Mutating a minibinder against a DUF4176 protein

The surface this binder covers on its target, a DUF4176 domain-containing protein, is a stretch of beta strands and neighboring loops that mixes hydrophobic, aromatic and charged side chains.

The target sequence is: MGESVKVKDILYYARIIPTVGIFDVCQLIIRTVRKDYFVGCDKVDKHAYLFNYSDLGEVVFHDRKQALNKVLAAEANNKMKISKETFYEEY

The 65-residue starting binder is: QLYYRFILPEPDDDVAARAFFAVRDNGGKYSIDEIARLAKSIDPDIDERIAERIATQIYFFFRNQ

Computed backbone of the complex, before any changes:
Amino acid sequence: MGESVKVKDILYYARIIPTVGIFDVCQLIIRTVRKDYFVGCDKVDKHAYLFNYSDLGEVVFHDRKQALNKVLAAEANNKMKISKETFYEEY
Amino acid sequence: QLYYRFILPEPDDDVAARAFFAVRDNGGKYSIDEIARLAKSIDPDIDERIAERIATQIYFFFRNQ
Repeated sequence: MGESVKVKDILYYARIIPTVGIFDVCQLIIRTVRKDYFVGCDKVDKHAYLFNYSDLGEVVFHDRKQALNKVLAAEANNKMKISKETFYEEY
Repeated sequence: QLYYRFILPEPDDDVAARAFFAVRDNGGKYSIDEIARLAKSIDPDIDERIAERIATQIYFFFRNQ
């Protein structure tokens, strides 16, 4: 069964921006749905984010837990990468 | 990087999304004027100032990648 996206659906965007240290889950309310894209709006920051359907299950999810797991894995991986780089520089 | 998402200017989601994908699919190397003309080709009735706003936001998105 393929998941569909409808206007006013709630989706969860796994926002991962390592360069500025952002690792969080954004709750989006879908405002535009088309054949090849959809748009979700975050009430907190007032931003409207553009997605294509290949992003479903990769960066934006119907299930908040899946989005959170993606964020937590990315954050842990980023911390491991930074620690390794710092360790070698000190020597 | 796949982490950065394009943030659409209100209220022209269709034009902004279509222009964004066209620019992305051609490597992101359009000038603001070229993107504005692309936006106008998608919607010939678009307000000129809205087309320029869309073009500016798309241009700087790909410049800051």

Initially, the binder's first strand pairs with target A48 and L50, while its first helix lies across target R31, R34, Y37 and L50. Every structure and outcome here is computed, with no assay behind it. Each design is compared with the best so far, called the parent sequence.

If L8->M were built, would it beat the starting binder? Most likely yes, the prediction says. Methionine in this binder loop keeps leucine's packing against target V39 and L50 and its backbone hydrogen bond to A48. It also packs against A48, perhaps thanks to its flexibility. The mutation is kept.

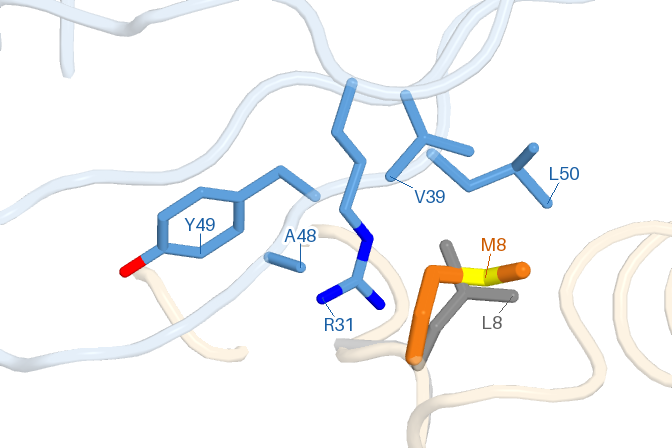
L8->M near target V39, A48 and L50, with the old side chain gray, the new orange and target residues blue. Only one of the repeated predictions is pictured each time, with dashes for its possible hydrogen bonds; only those that persist from model to model count as bonds in the text.

Are Y3->T and F20->Y together positive, negative or null for affinity? Strongly positive, by prediction. Binder Y3 only grazes target I17, whereas the smaller threonine nestles against Y13, Y49 and F51. Either ring at binder position 20 rests on target L50. The binder's strand also shifts register: Y4 now pairs with target L50, F6 with target A48, and the M8 backbone bonds to target R31. Both mutations carry forward, and neither can be credited alone.

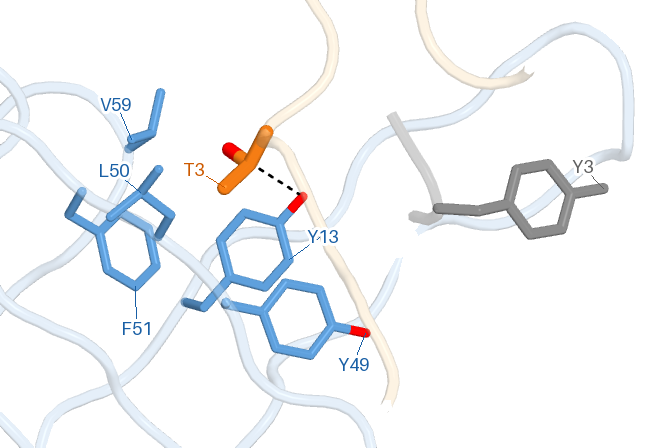
Y3->T near target Y13, Y49 and F51, with the old binder overlaid on the new pose.

Are F6->L, E10->R and D13->E likely to make the binder stickier? No, it is predicted to be far less sticky. In the parent sequence, F6 packs against target V39 and A48, while E10 and D13 meet target R31. The variant cannot be placed reliably, so repulsion between the new arginine and R31 is only a guess.

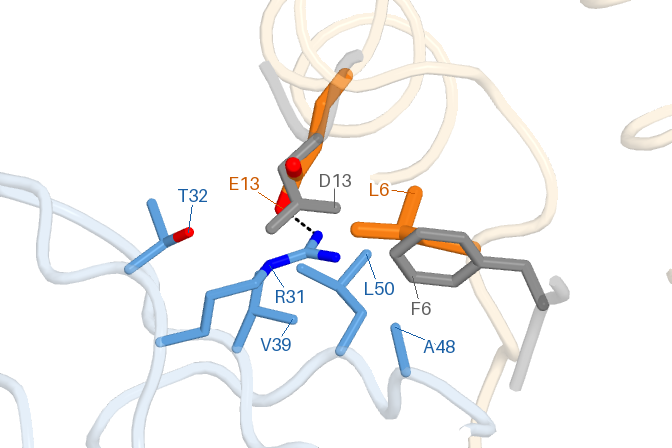
D13->E and F6->L near target R31, V39 and A48.

What do L2->F, P9->I and E10->T do to affinity? They lower it sharply in the prediction. Binder L2 originally touches target I17, with P9 and E10 beside target R31. Losing proline may loosen the turn into the helix, but no trustworthy complex emerges to check.

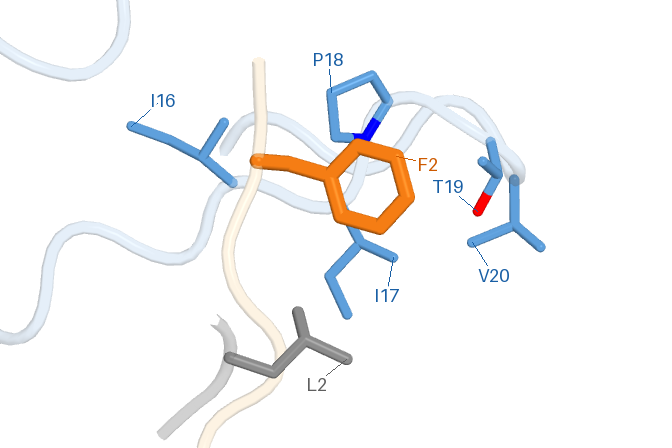
L2->F overlaid on the earlier pose, near target I17 and P18.

Would F6->M outbind the parent sequence? Probably not; it is predicted to fall far short. Methionine retains the packing against target V39 and A48 and the backbone bond, and even adds target L50. The contacts don't explain the loss, though a flat, rigid ring may fill this site better.

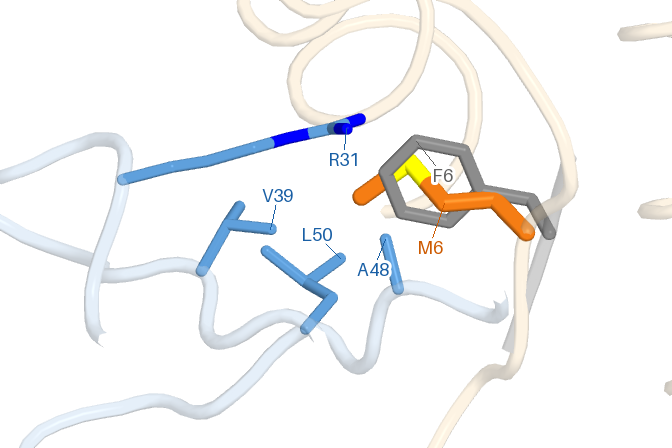
F6->M near target V39, A48 and L50.

How do D14->Y and Y20->R rate for affinity? Strongly negative, as modelled. Binder D14 forms a salt bridge with target R34 and a hydrogen bond with Y37, while binder Y20 covers target L50. The new arrangement is uncertain, but removing a paired charge and putting another beside leucine could both be costly.

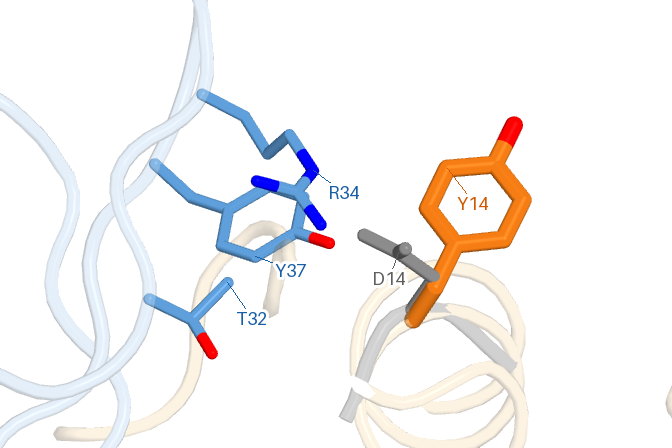
D14->Y overlaid on the earlier pose, near target R34 and Y37.

Should T3->Y, D14->E and D45->N tighten the binder's grip? No, the computed grip is much weaker. Tyrosine trades threonine's contacts with target Y13, Y49 and F51 for P18. Glutamate preserves the bonds to target R34 and Y37, and binder position 45 makes no lasting contact either way. That makes position 3 the main suspect, though it is not isolated.

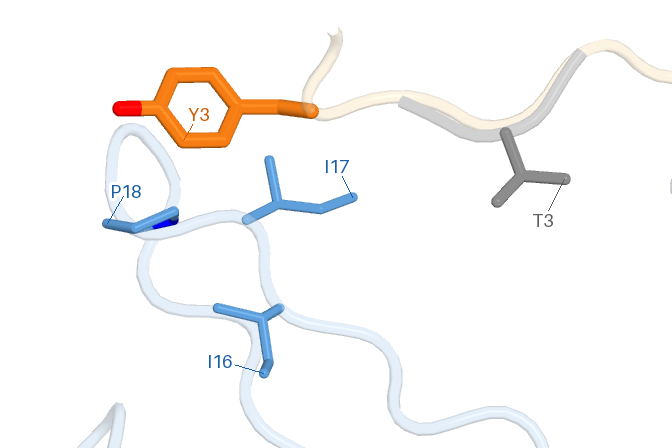
T3->Y near target I17 and P18, with the old binder overlaid on the new pose.

What does D13->A do to affinity? Predicted affinity drops steeply. This helix aspartate makes a salt bridge to target R31, hydrogen bonds to T32 and packs against T32 and V39. Alanine can make neither polar bond, which probably explains why the design finds no dependable placement.

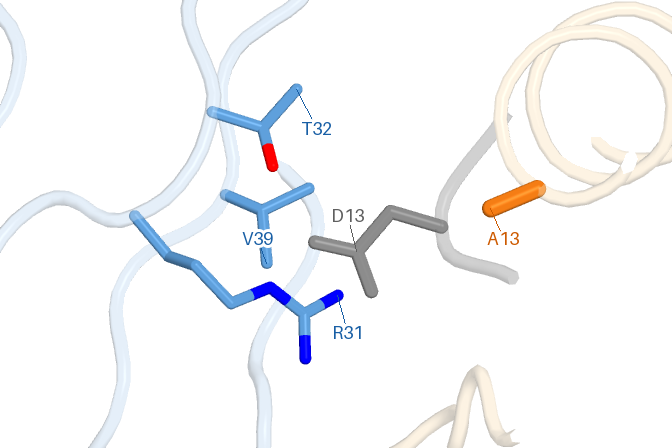
D13->A near target R31, T32 and V39.

Would a design with L2->M and A17->F beat the parent sequence? Probably not; it trails badly in the prediction. Before the change, binder L2 touches target I17, and A17 sits against target Y37 and L50. Phenylalanine may be too bulky under the helix, although the resulting structure is too uncertain to say.

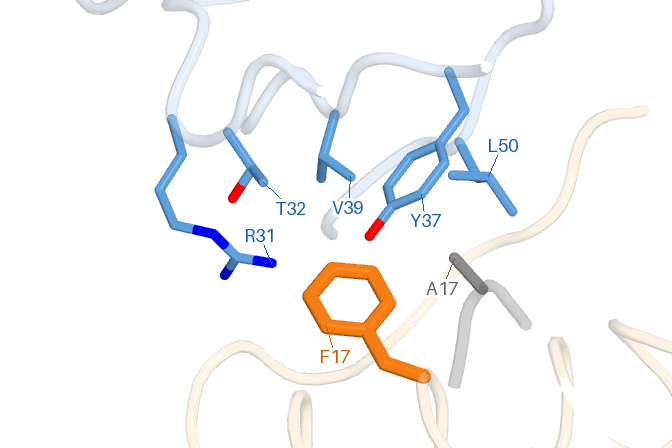
A17->F near target Y37, V39 and L50.

Are P9->M and A17->E a gain, a loss or neither? A large predicted loss, with no clear binding geometry. Binder P9 only brushes target R31, while glutamate would bring bulk and charge to alanine's spot against target Y37 and L50. That spot plausibly needs something small, but neither replacement comes alone.

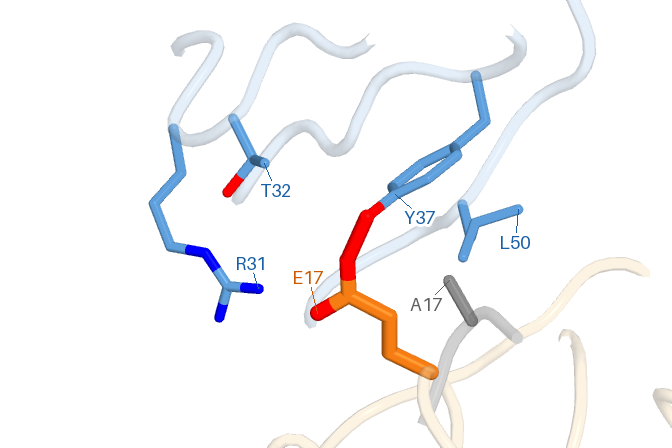
A17->E near target Y37 and L50.

Do Y4->E, I7->V and R18->P make the binder stickier? No, much less sticky is the expectation. Binder position 4 gives up its backbone pairing with target L50 and moves to I17. Proline loses arginine's salt bridge to target D36 and may distort the helix. Valine keeps target H47 and adds Y49, and binder R5 and E10 gain bonds to target L50 and R31 respectively, apparently without making up the difference.

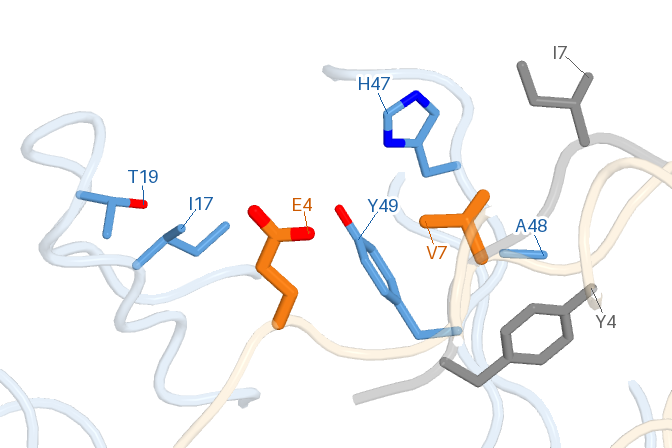
I7->V and Y4->E near target I17, H47 and Y49, with the old binder overlaid on the new pose.

Where do D13->W and D14->M take affinity? Far down, by computation, leaving the binder's position unresolved. The aspartates pair with target R31 and R34 and hydrogen bond to T32 and Y37. Large, uncharged replacements presumably leave this positive patch without suitable partners.

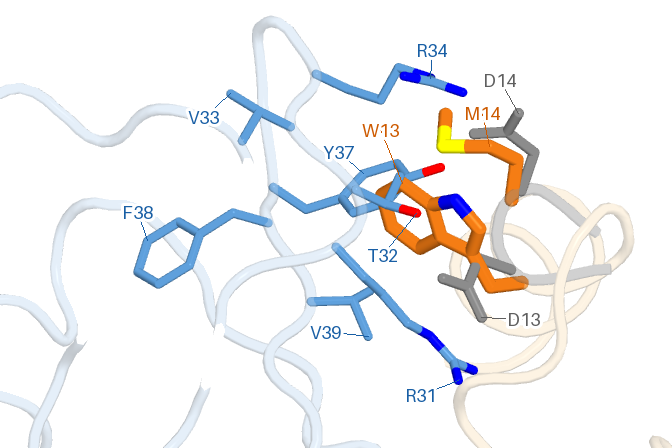
D13->W and D14->M overlaid on the earlier pose, near target R31, R34 and Y37.

If I7->E, M8->V and F60->M were built together, would they outbind the parent sequence? Most likely yes, as modelled. Glutamate keeps isoleucine's packing against target H47 and adds a hydrogen bond to it. Valine preserves the backbone bond to target R31, and binder position 60, in the third helix, has no steady contact before or after. The new bond is a plausible but unisolated cause. All three mutations join the parent sequence.

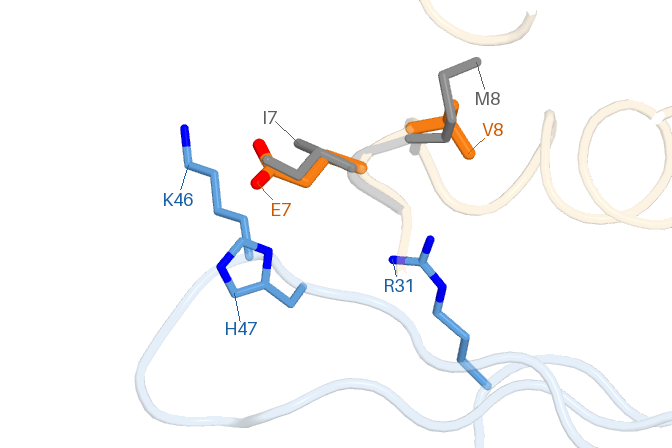
I7->E and M8->V near target R31, K46 and H47.

Is F6->P positive, negative or null? Heavily negative in the prediction, with no convincing complex. Binder F6 lies against target V39, A48 and L50 and pairs with the A48 backbone. Proline lacks both the aromatic ring and a backbone NH, so it probably disrupts packing and strand pairing together.

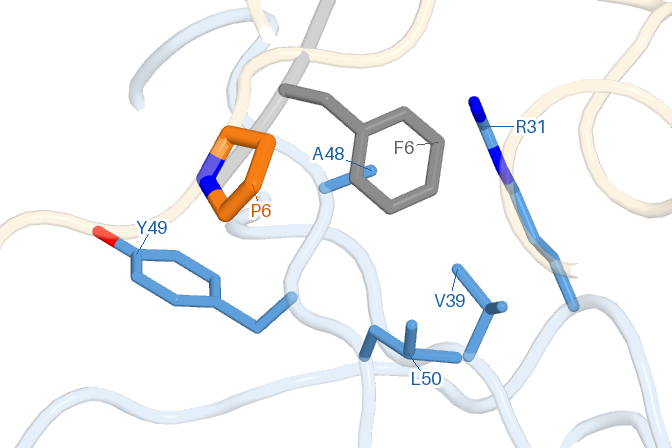
F6->P overlaid on the earlier pose, near target V39, A48 and L50.

Is R5->K likely to strengthen binding? No, predicted binding is about unchanged. Lysine lies against target H47 and Y49 just as arginine does, and binder F6 picks up target Y49. Either long, positive side chain seems to serve, and the parent sequence keeps arginine.

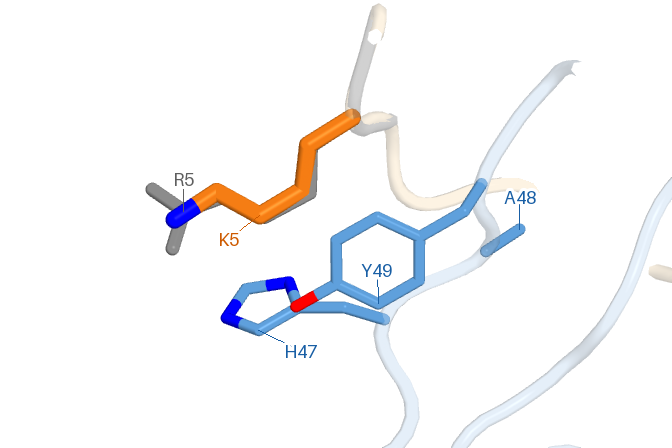
R5->K near target H47 and Y49.

What do L2->N and Y4->I do to affinity? They are predicted to lower it. Asparagine exchanges packing against target I17 for hydrogen bonds to Y13 and the I16 backbone, while isoleucine maintains the pairing with target L50. Binder R5 gains a hydrogen bond to target H47, but F6 loses its packing against target V39 and A48, which may outweigh the new bonds.

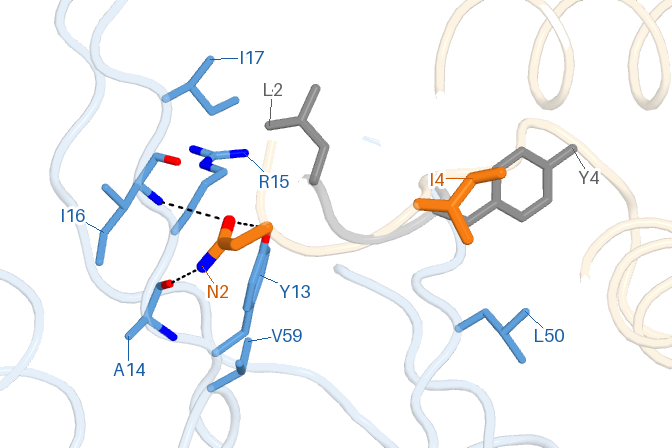
Y4->I and L2->N near target Y13, I16, I17 and L50.

Would F6->M with R24->H beat the parent sequence? Probably not; the modelled design falls far behind. Methionine holds target V39, L50 and the backbone bond but stops packing against A48. Histidine loses arginine's faint touch on target N52. Since F6->M also fares badly alone, the missing ring is the likelier cause.

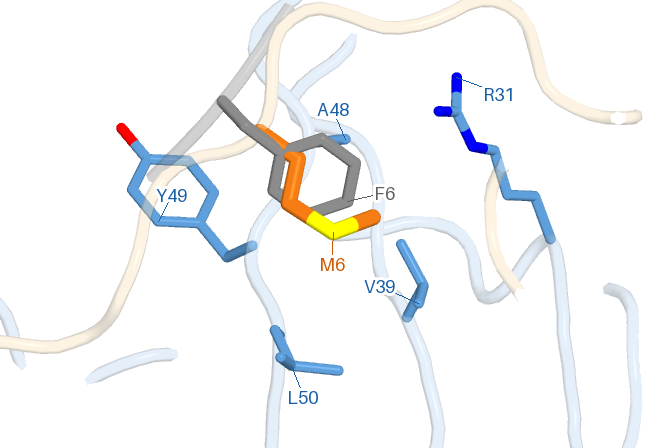
F6->M near target V39, A48, Y49 and L50.

How does L2->I rate for affinity? Null, by prediction. Leucine rests against target I17, whereas isoleucine finds no steady partner, suggesting that this contact near the binder's tip contributes little. The parent sequence stays.

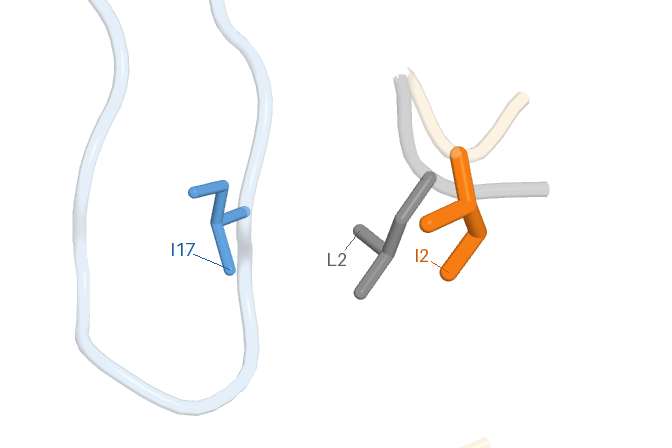
L2->I near target I17.

Will R5->K, A16->V and Y30->L make the binder stickier? No, it is expected to be far less sticky. Lysine keeps target H47 and Y49, and binder positions 16 and 30 have no steady target contact in either version, so contacts offer no explanation. With R5->K neutral alone, the other mutations may disturb the binder's own fold.

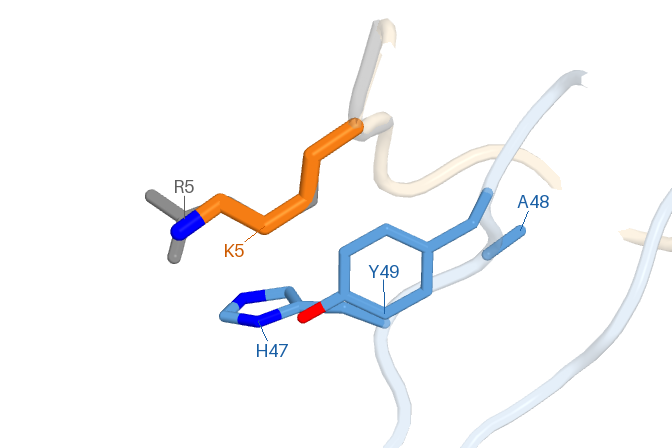
R5->K near target H47, A48 and Y49.

The best design overall carries Y3->T, I7->E, L8->V (by way of methionine), F20->Y and F60->M, and is predicted to bind far better than the start, with a confidently modelled interface.

Its sequence is: QLTYRFEVPEPDDDVAARAYFAVRDNGGKYSIDEIARLAKSIDPDIDERIAERIATQIYMFFRNQ

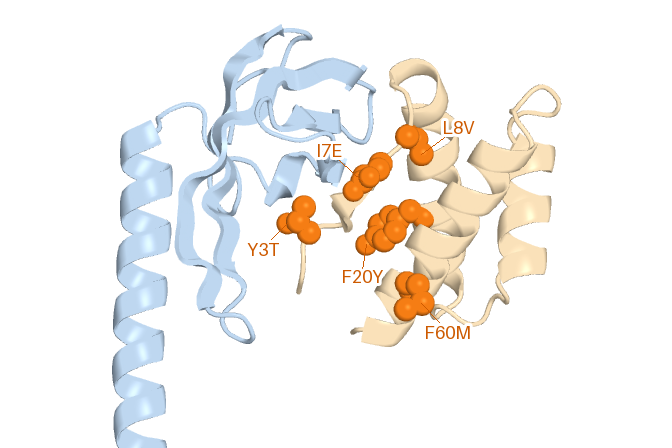
The final complex, with the target pale blue, the binder pale orange and side chains that differ from the start as orange spheres.

The predictions favor a binder strand whose positions 4 and 6 pair with the backbone of target L50 and A48, with phenylalanine at 6 covering target V39, A48 and L50. Arginine or lysine suits binder position 5. Threonine at 3, against target Y13, Y49 and F51, and glutamate at 7, bonding to target H47, also appear favorable, though each arrives with other mutations.

On the binder's helix, the predictions favor aspartates at 13 and 14 facing target R31 and R34, and probably a small residue at 17, while aromatic rings at 20 and 21 cover target L50 in the best design. They argue against replacing binder F6, neutralizing those aspartates, crowding position 17 or putting proline into the strand or helix, and they suggest caution even with residues that make no steady contact with the target.